# Shaping a nanobody against a SnoaL-like protein

The target is a SnoaL-like domain-containing protein from Ktedonobacter.

Target sequence: MSVAENKKKVLALYKAFNERDLAEIEQVFAESFVDHSTPEQAVGPEGVRTYFAMLYDAIPDLRITIDDLVAEGDRVVIRTSWRGTYAESKEAVYRSMIQIFHVGQGKIQGEWNEGGDLLPKD

Starting nanobody, numbered sequentially along the chain: EVQLVESGGGLVQAGGFLRLSCELRGSTSGIGAIAWFRQAPGKEREFVAGMGSSRKYAEFVKGRFTISRDNAKSTVYLQMSSLKPEDTAIYFCARSNNPKSYDRVEDMDYWGRGTQVTVSS

Modelled complex:
């Protein structure tokens, strides 16, 4: 797939995340998908679904904005801002994330990421 | 792998203060909770304070301790004030992968090695 198609795949993920479109989110990830930075997450779309469900439950208004996107070959690197409010405490959260996606065969195959915890701000 | 490293323990006199630090090393999902537990000799490990989807404090804390974080680093603090001899214990930092369940030993997925706090009368 082209670099442009790989970029579109990653953009579609964040659009689906912000719209709470779990069916679309699952279509974006390969069955063999691994988040190499989150060892407790199950392989494939099921792990992603479980993780996003936890996020939506804890932080119902969570939204992700794309700040930068760079791609070359089968890699897409994205910088994002995450903002929301914990439902239980009403405390605001914010983090900046950098993610490297491996995109192959029209699906996201893998991810590495770095960012802070979504703990309440001080 | 995920690693929790405590520091800041030591010997203080009653009425004194200490700040414990917990550094999270390694990568996680970023959604979860960090909590402090303590264990005195001959007693069970007990919850002290935690932060996840909310902030929680054990009743015995009674406003003497504050849990906080460095927004720029992966470090969580326990600010301890008005320390009493009964606060003498090994203090453990721990992480739960669930942001809503972090005030019981069985909720925690990762544990630090602990830091000794000794409060003399």
């Amino acid at each position: 797939m082209s670099v442009a198609e790989n970029k579109k795949k990653v953009l579609a993920l964040y659009k689906a995340f912000n719209e709470r479109d779990l069916a679309e989110i699952e279509q974006v990830f390969a069955e063999s998908f691994v988040d190499h930075s989150t060892p407790e997450q199950a392989v494939g779309p099921e792990g992603v679904r479980t993780y996003f469900a936890m996020l939506y439950d804890a932080i119902p208004d969570l939204r992700i904005t794309i700040d930068d996107l760079v791609a070359e070959g089968d890699r897409v690197v994205i910088r994002t801002s995450w903002r929301g409010t914990y439902a239980e405490s009403k405390e605001a959260v914010y983090r900046s994330m950098i993610q490297i996606f491996h995109v192959g065969q029209g699906k996201i195959q893998g991810e590495w990421n770095e960012g802070g915890d979504l703990l309440p701000k001080d | 792998e995920v690693q929790l490293v405590e520091s800041g323990g030591g010997l203080v006199q009653a009425g004194g203060f200490l700040r414990l630090s917990c550094e999270l090393r390694g990568s996680t999902s970023g959604i979860g909770a960090i909590a402090w537990f303590r264990q005195a000799p001959g007693k069970e490990r007990e919850f002290v304070a935690g932060m996840g989807s909310s902030r929680k404090y054990a009743e015995f804390v009674k406003g003497r301790f504050t849990i906080s974080r460095d927004n720029a680093k992966s470090t969580v603090y326990l600010q301890m004030s008005s320390l009493k001899p009964e606060d003498t214990a090994i203090y453990f930092c721990a992480r739960s992968n669930n942001p809503k369940s972090y005030d019981r030993v069985e909720d925690m997925d990762y544990w630090g090695r602990g830091t000794q706090v000794t409060v003399s009368s």

Every structure, gain and loss described here is computed rather than measured.

## CDR1 beside target Y51 and L118

The first variant makes S29P/K100Y/Y110E in the starting nanobody, our initial reference. S29 rests against target Y51 and hydrogen-bonds to it through its backbone, K100 forms a salt bridge with target D57, and Y110 grazes target E40. The variant scores far below the reference, with no reliable placement. Proline's backbone constraint or the removal of lysine's charge could be responsible.

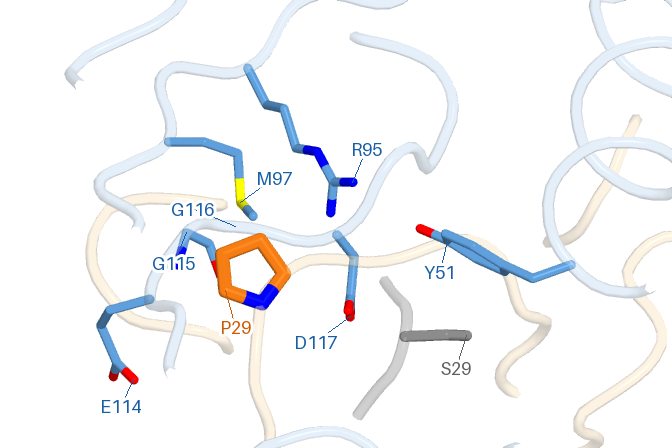
S29P on the reference pose near target Y51 and G115, with the old side chain gray, the new one orange and target residues blue. These views use one predicted model apiece and draw its polar contacts as dashes; the text counts only contacts that most of the models share.

In G30F/R104S, the glycine being replaced shares a backbone hydrogen bond with target L118, while R104 has no lasting contact. This pair also scores far below the reference, and its pose is uncertain. A bulky ring may be hard to accommodate in the loop as it stands.

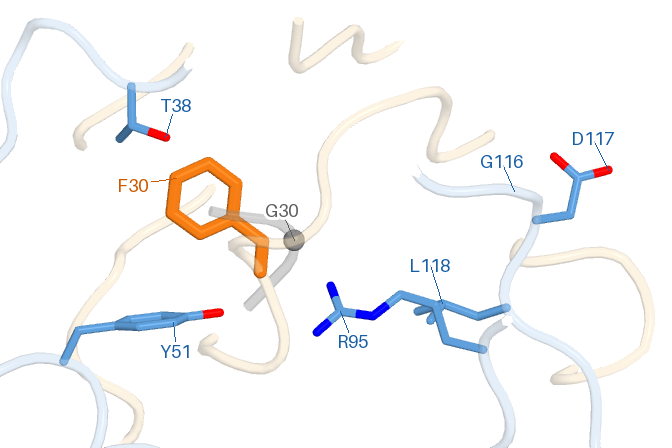
G30F near target T38, Y51 and L118.

G30F/V105P replaces the same glycine along with V105, which has no persistent target partner. Again the score falls far below the reference, without a dependable pose. The shared G30F is the natural suspect in this sequence context, although neither variant isolates it.

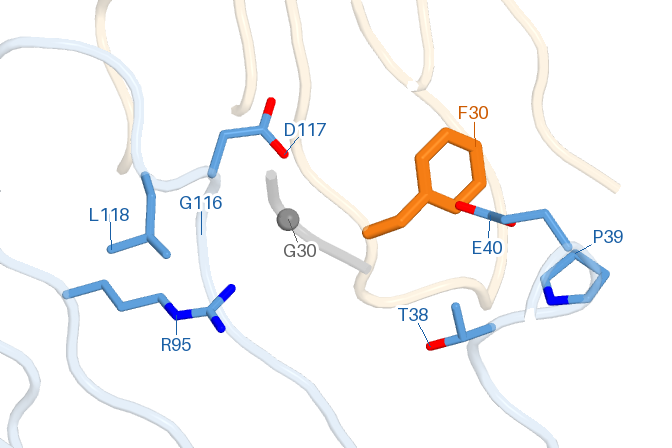
G30F on the reference pose near target T38, E40 and L118.

## CDR2, its acidic partners and the neighboring loops

S27I/G52S/R55S spans two loops. S27 touches target S37 and hydrogen-bonds to E114; G52 brushes target Y86, L119 and P120; R55 forms salt bridges with target E91 and D122 and bonds to the backbone of K121. The result is far below the reference, with no trustworthy placement. Removing a positive charge between two carboxylates is plausibly costly.

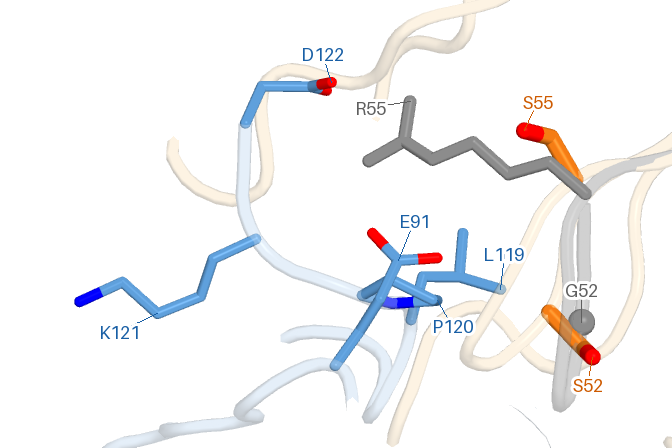
R55S and G52S on the reference pose near target E91, P120 and D122.

S53N/S54Y enlarges adjacent serines. S53 lies against target Y86 and hydrogen-bonds to E88 and S89, while S54 leans on target E88. The variant scores far below the reference and cannot be placed with confidence. There may be too little room for both larger side chains.

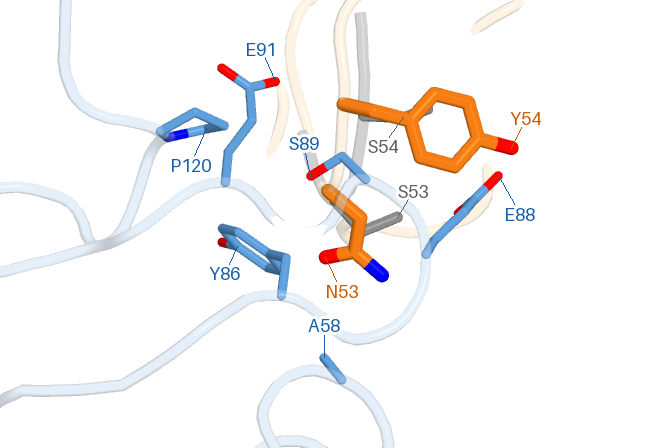
S53N and S54Y on the reference pose near target Y86, E88 and S89.

With S29F/M51I/N97H, the original residues touch target Y51, P120 and E40, respectively. The combination lands far below the reference. Its pose is unresolved, and with all three loops altered, the contacts cannot identify a cause.

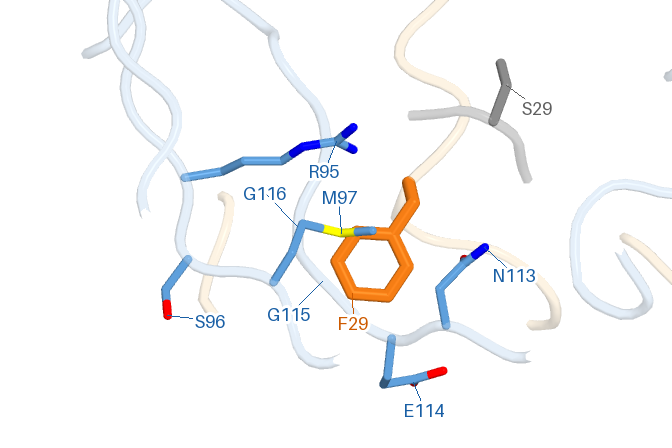
S29F on the reference pose near target R95, M97 and N113.

S29N/S53A/S54K replaces the serines that meet target Y51, Y86, E88 and S89. It too scores far below the reference, lacking a credible pose. Lysine might in principle pair with target E88, but alanine removes a hydroxyl that already bonds there, perhaps offsetting any benefit.

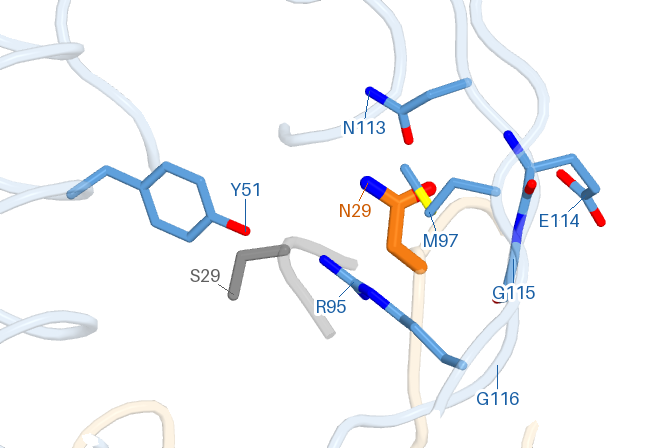
S29N on the reference pose near target Y51, M97 and N113.

G52N/R55L revisits the glycine beside target P120 and the arginine bridging target E91 and D122. The score is far below the reference, and no convincing complex emerges. Leucine cannot replace the salt bridges, and asparagine may crowd a position suited to glycine.

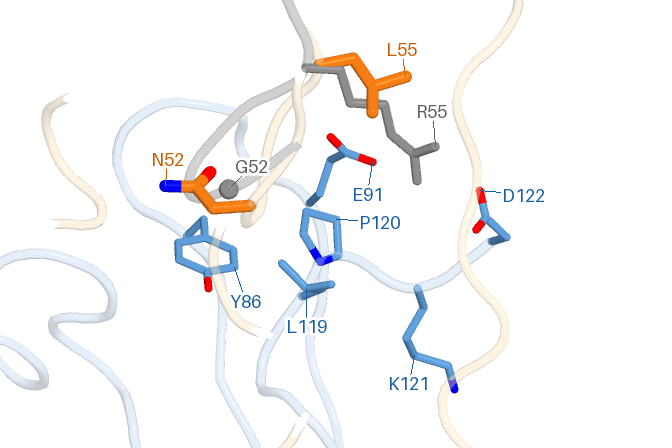
R55L and G52N on the reference pose near target Y86, E91 and D122.

S27G/S53G/N97S trims side chains that contact the target at S37 and E114, at Y86 and E88, and at E40, respectively. This variant comes in far below the reference, with its placement in doubt. Lost hydrogen bonds and more flexible loops could both contribute.

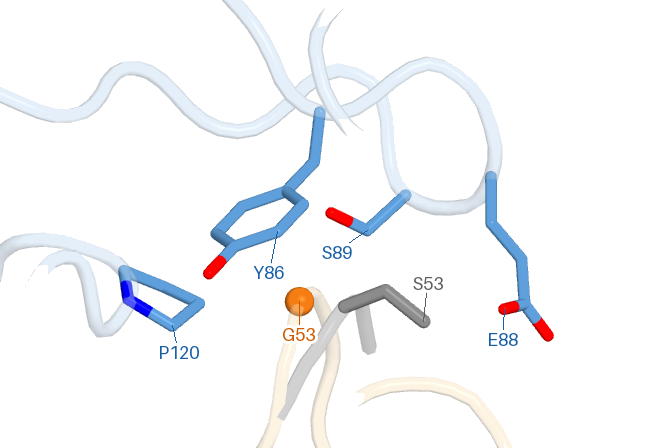
S53G on the reference pose near target Y86, E88 and S89.

## CDR1 and the hydrophobic patch

I31L/S54Y/R55Y alters an isoleucine nestled among target Y51, M54, L55, Y86 and L118, plus the CDR2 residues facing target E88, E91 and D122. It scores below the reference. The nanobody adopts a different pose: L31 has no stable contact, Y54 lies against target T38, E40 and Q41, and Y55 only skims E40. Changing a hydrophobic anchor and a charged one together probably undermines the original arrangement.

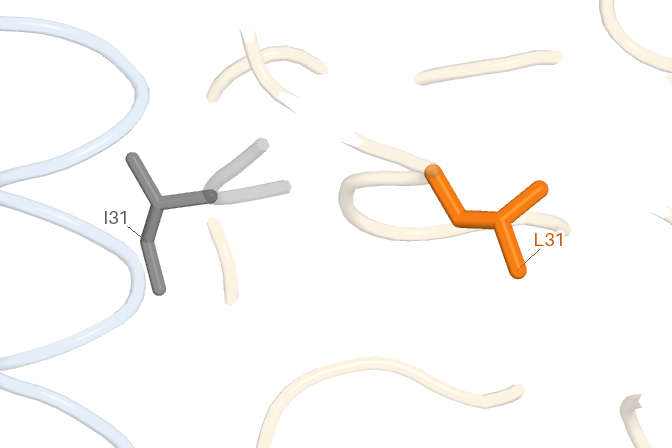
I31L with the old binder laid onto the new pose, and no target residue close enough to draw.

Next comes S27T/S29F/Y110G, at residues that touch target S37 and E114, Y51, and, lightly, E40. The variant ends up below the reference. In a shifted pose, T27 and G110 are disengaged, while F29 contacts target D117 and L119. New hydrogen bonds form to target D117 and E88, but I31 leaves target Y86 and framework R69 loses its bond to target L119. The gains apparently do not cover the losses.

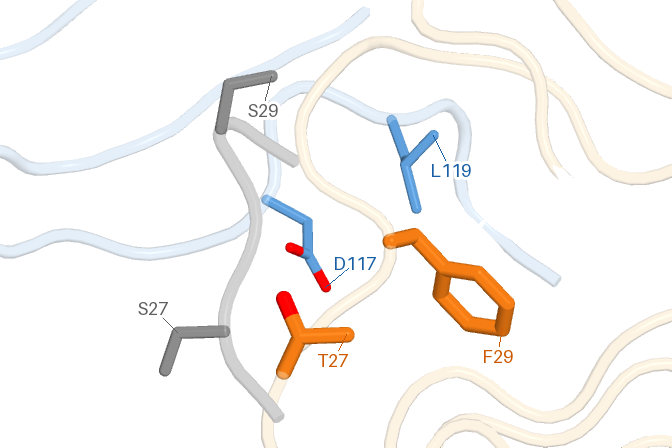
S29F and S27T with target D117 and L119, the old binder laid onto the new pose.

I31P/G32S/R95S changes the hydrophobic anchor I31 and two binder residues with only glancing contacts, G32 at target L119 and R95 at target D117. The score drops far below the reference, leaving no reliable pose. Proline may both distort CDR1 and cover less of the nonpolar patch.

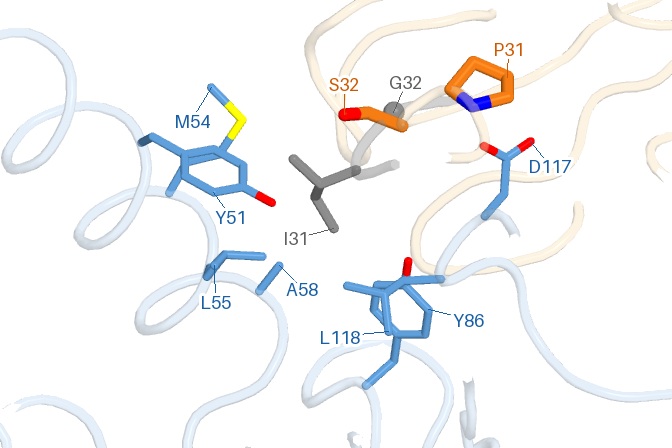
I31P and G32S on the reference pose near target Y51, L55, Y86 and L118.

G30F/G32V/S101G replaces the glycines beside target L118 and L119, together with S101, which has no regular contact. This variant scores above the reference and takes its place. F30 now rests on target T38 and Y51, while V32 meets target L118 and makes a backbone hydrogen bond to Y86. G101 remains uninvolved.

The rest of CDR1 rearranges. S27 leaves target S37, T28 bonds to the backbone of target G115, and S29 trades target Y51 for M97 and N113. Since G30F fares badly in the earlier combinations, its value seems to depend on its company. Valine may support a loop arrangement that makes room for the ring, though a contribution from S101G cannot be excluded.

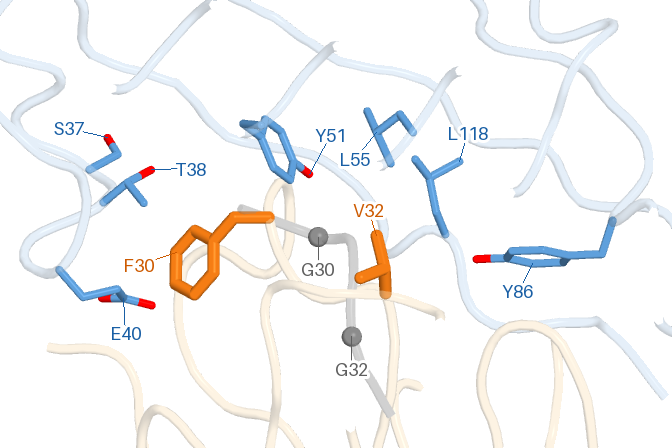
G30F and G32V among target T38, Y51, Y86 and L118.

## Around target L119 and P120

Built on the new reference, G52P/N97I changes a glycine that brushes target Y86 and P120 and an asparagine hydrogen-bonded to target E40. It scores far below that reference. P52 presses against target Y86 and P120 and gains a backbone bond to S89, while I97 merely grazes target E40 and Y51. The pose shifts, and CDR1 gains other bonds but loses contacts with target G115, M97 and D117. Closer packing in CDR2 may come at the expense of CDR1's fit.

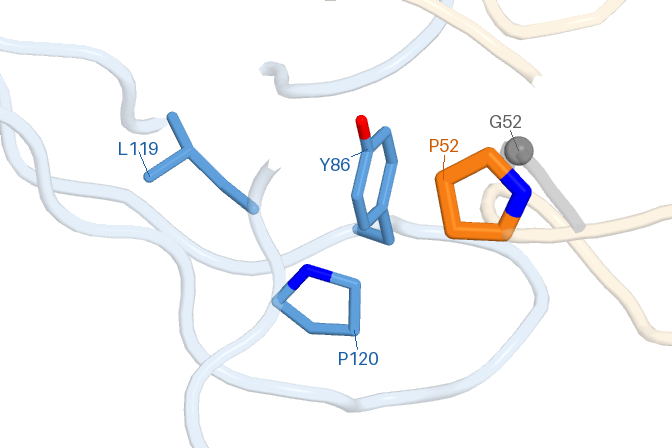
G52P beside target Y86, L119 and P120.

I34L/S96G reshapes a side chain lying against target L119 and removes one with no consistent contact. The pair scores above the reference, and both mutations are kept. L34 still touches target L119, and binder M51 now joins it, while N97 loses its hydrogen bond to target E40. Better nonpolar packing around target L119 is a reasonable explanation, but the two mutations are not tested separately.

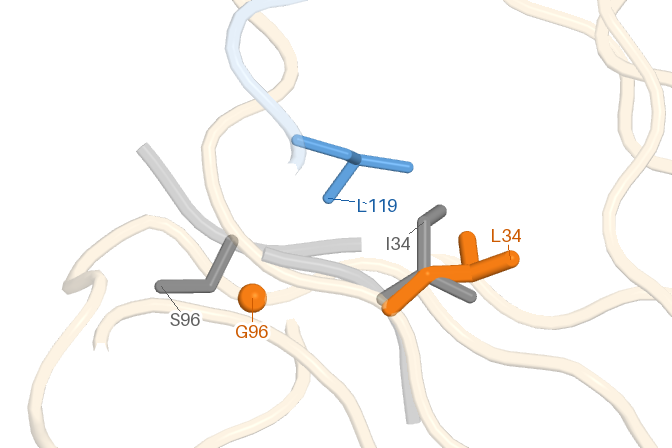
I34L and S96G with target L119.

## The assembled interface

The best design carries G30F/G32V/I34L/S96G/S101G. It scores far above the starting nanobody, and its interface is predicted with confidence.

Final sequence: EVQLVESGGGLVQAGGFLRLSCELRGSTSFIVALAWFRQAPGKEREFVAGMGSSRKYAEFVKGRFTISRDNAKSTVYLQMSSLKPEDTAIYFCARGNNPKGYDRVEDMDYWGRGTQVTVSS

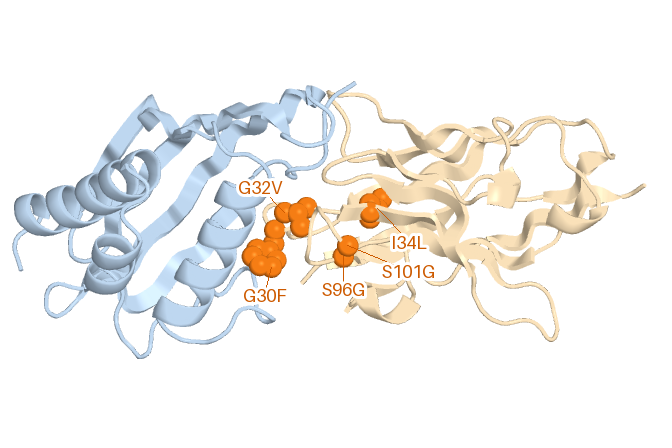
The whole final complex, with the target pale blue, the binder pale orange and side chains that differ from the start as orange spheres.

The predictions favor a hydrophobic CDR1: an aromatic F30 against target T38 and Y51, accompanied by aliphatic I31, V32 and L34 along target D117 to L119. I31 now makes the backbone bond to target L118 that originally belongs to G30. Small polar T28 and S29 add hydrogen bonds to target G115 and N113.

In CDR2, they favor nonpolar M51 against target L119 and P120, glycine at 52, and serines at 53 and 54 beside target Y86, E88 and S89. In CDR3, P99 covers target M54, A58 and Y86. Positive side chains meet the surrounding acids: R55 pairs with target E91 and D122, framework R69 with target D117, binder R95 with target E40, and K100 with target D57.

The predictions disfavor combinations that put proline at binder positions 29, 31 or 52, enlarge S29 or the small CDR2 residues, remove the charge at 55, 95 or 100, or introduce F30 into an otherwise unchanged CDR1. Because every variant carries several mutations, these preferences are firmer for the combinations than for any single residue.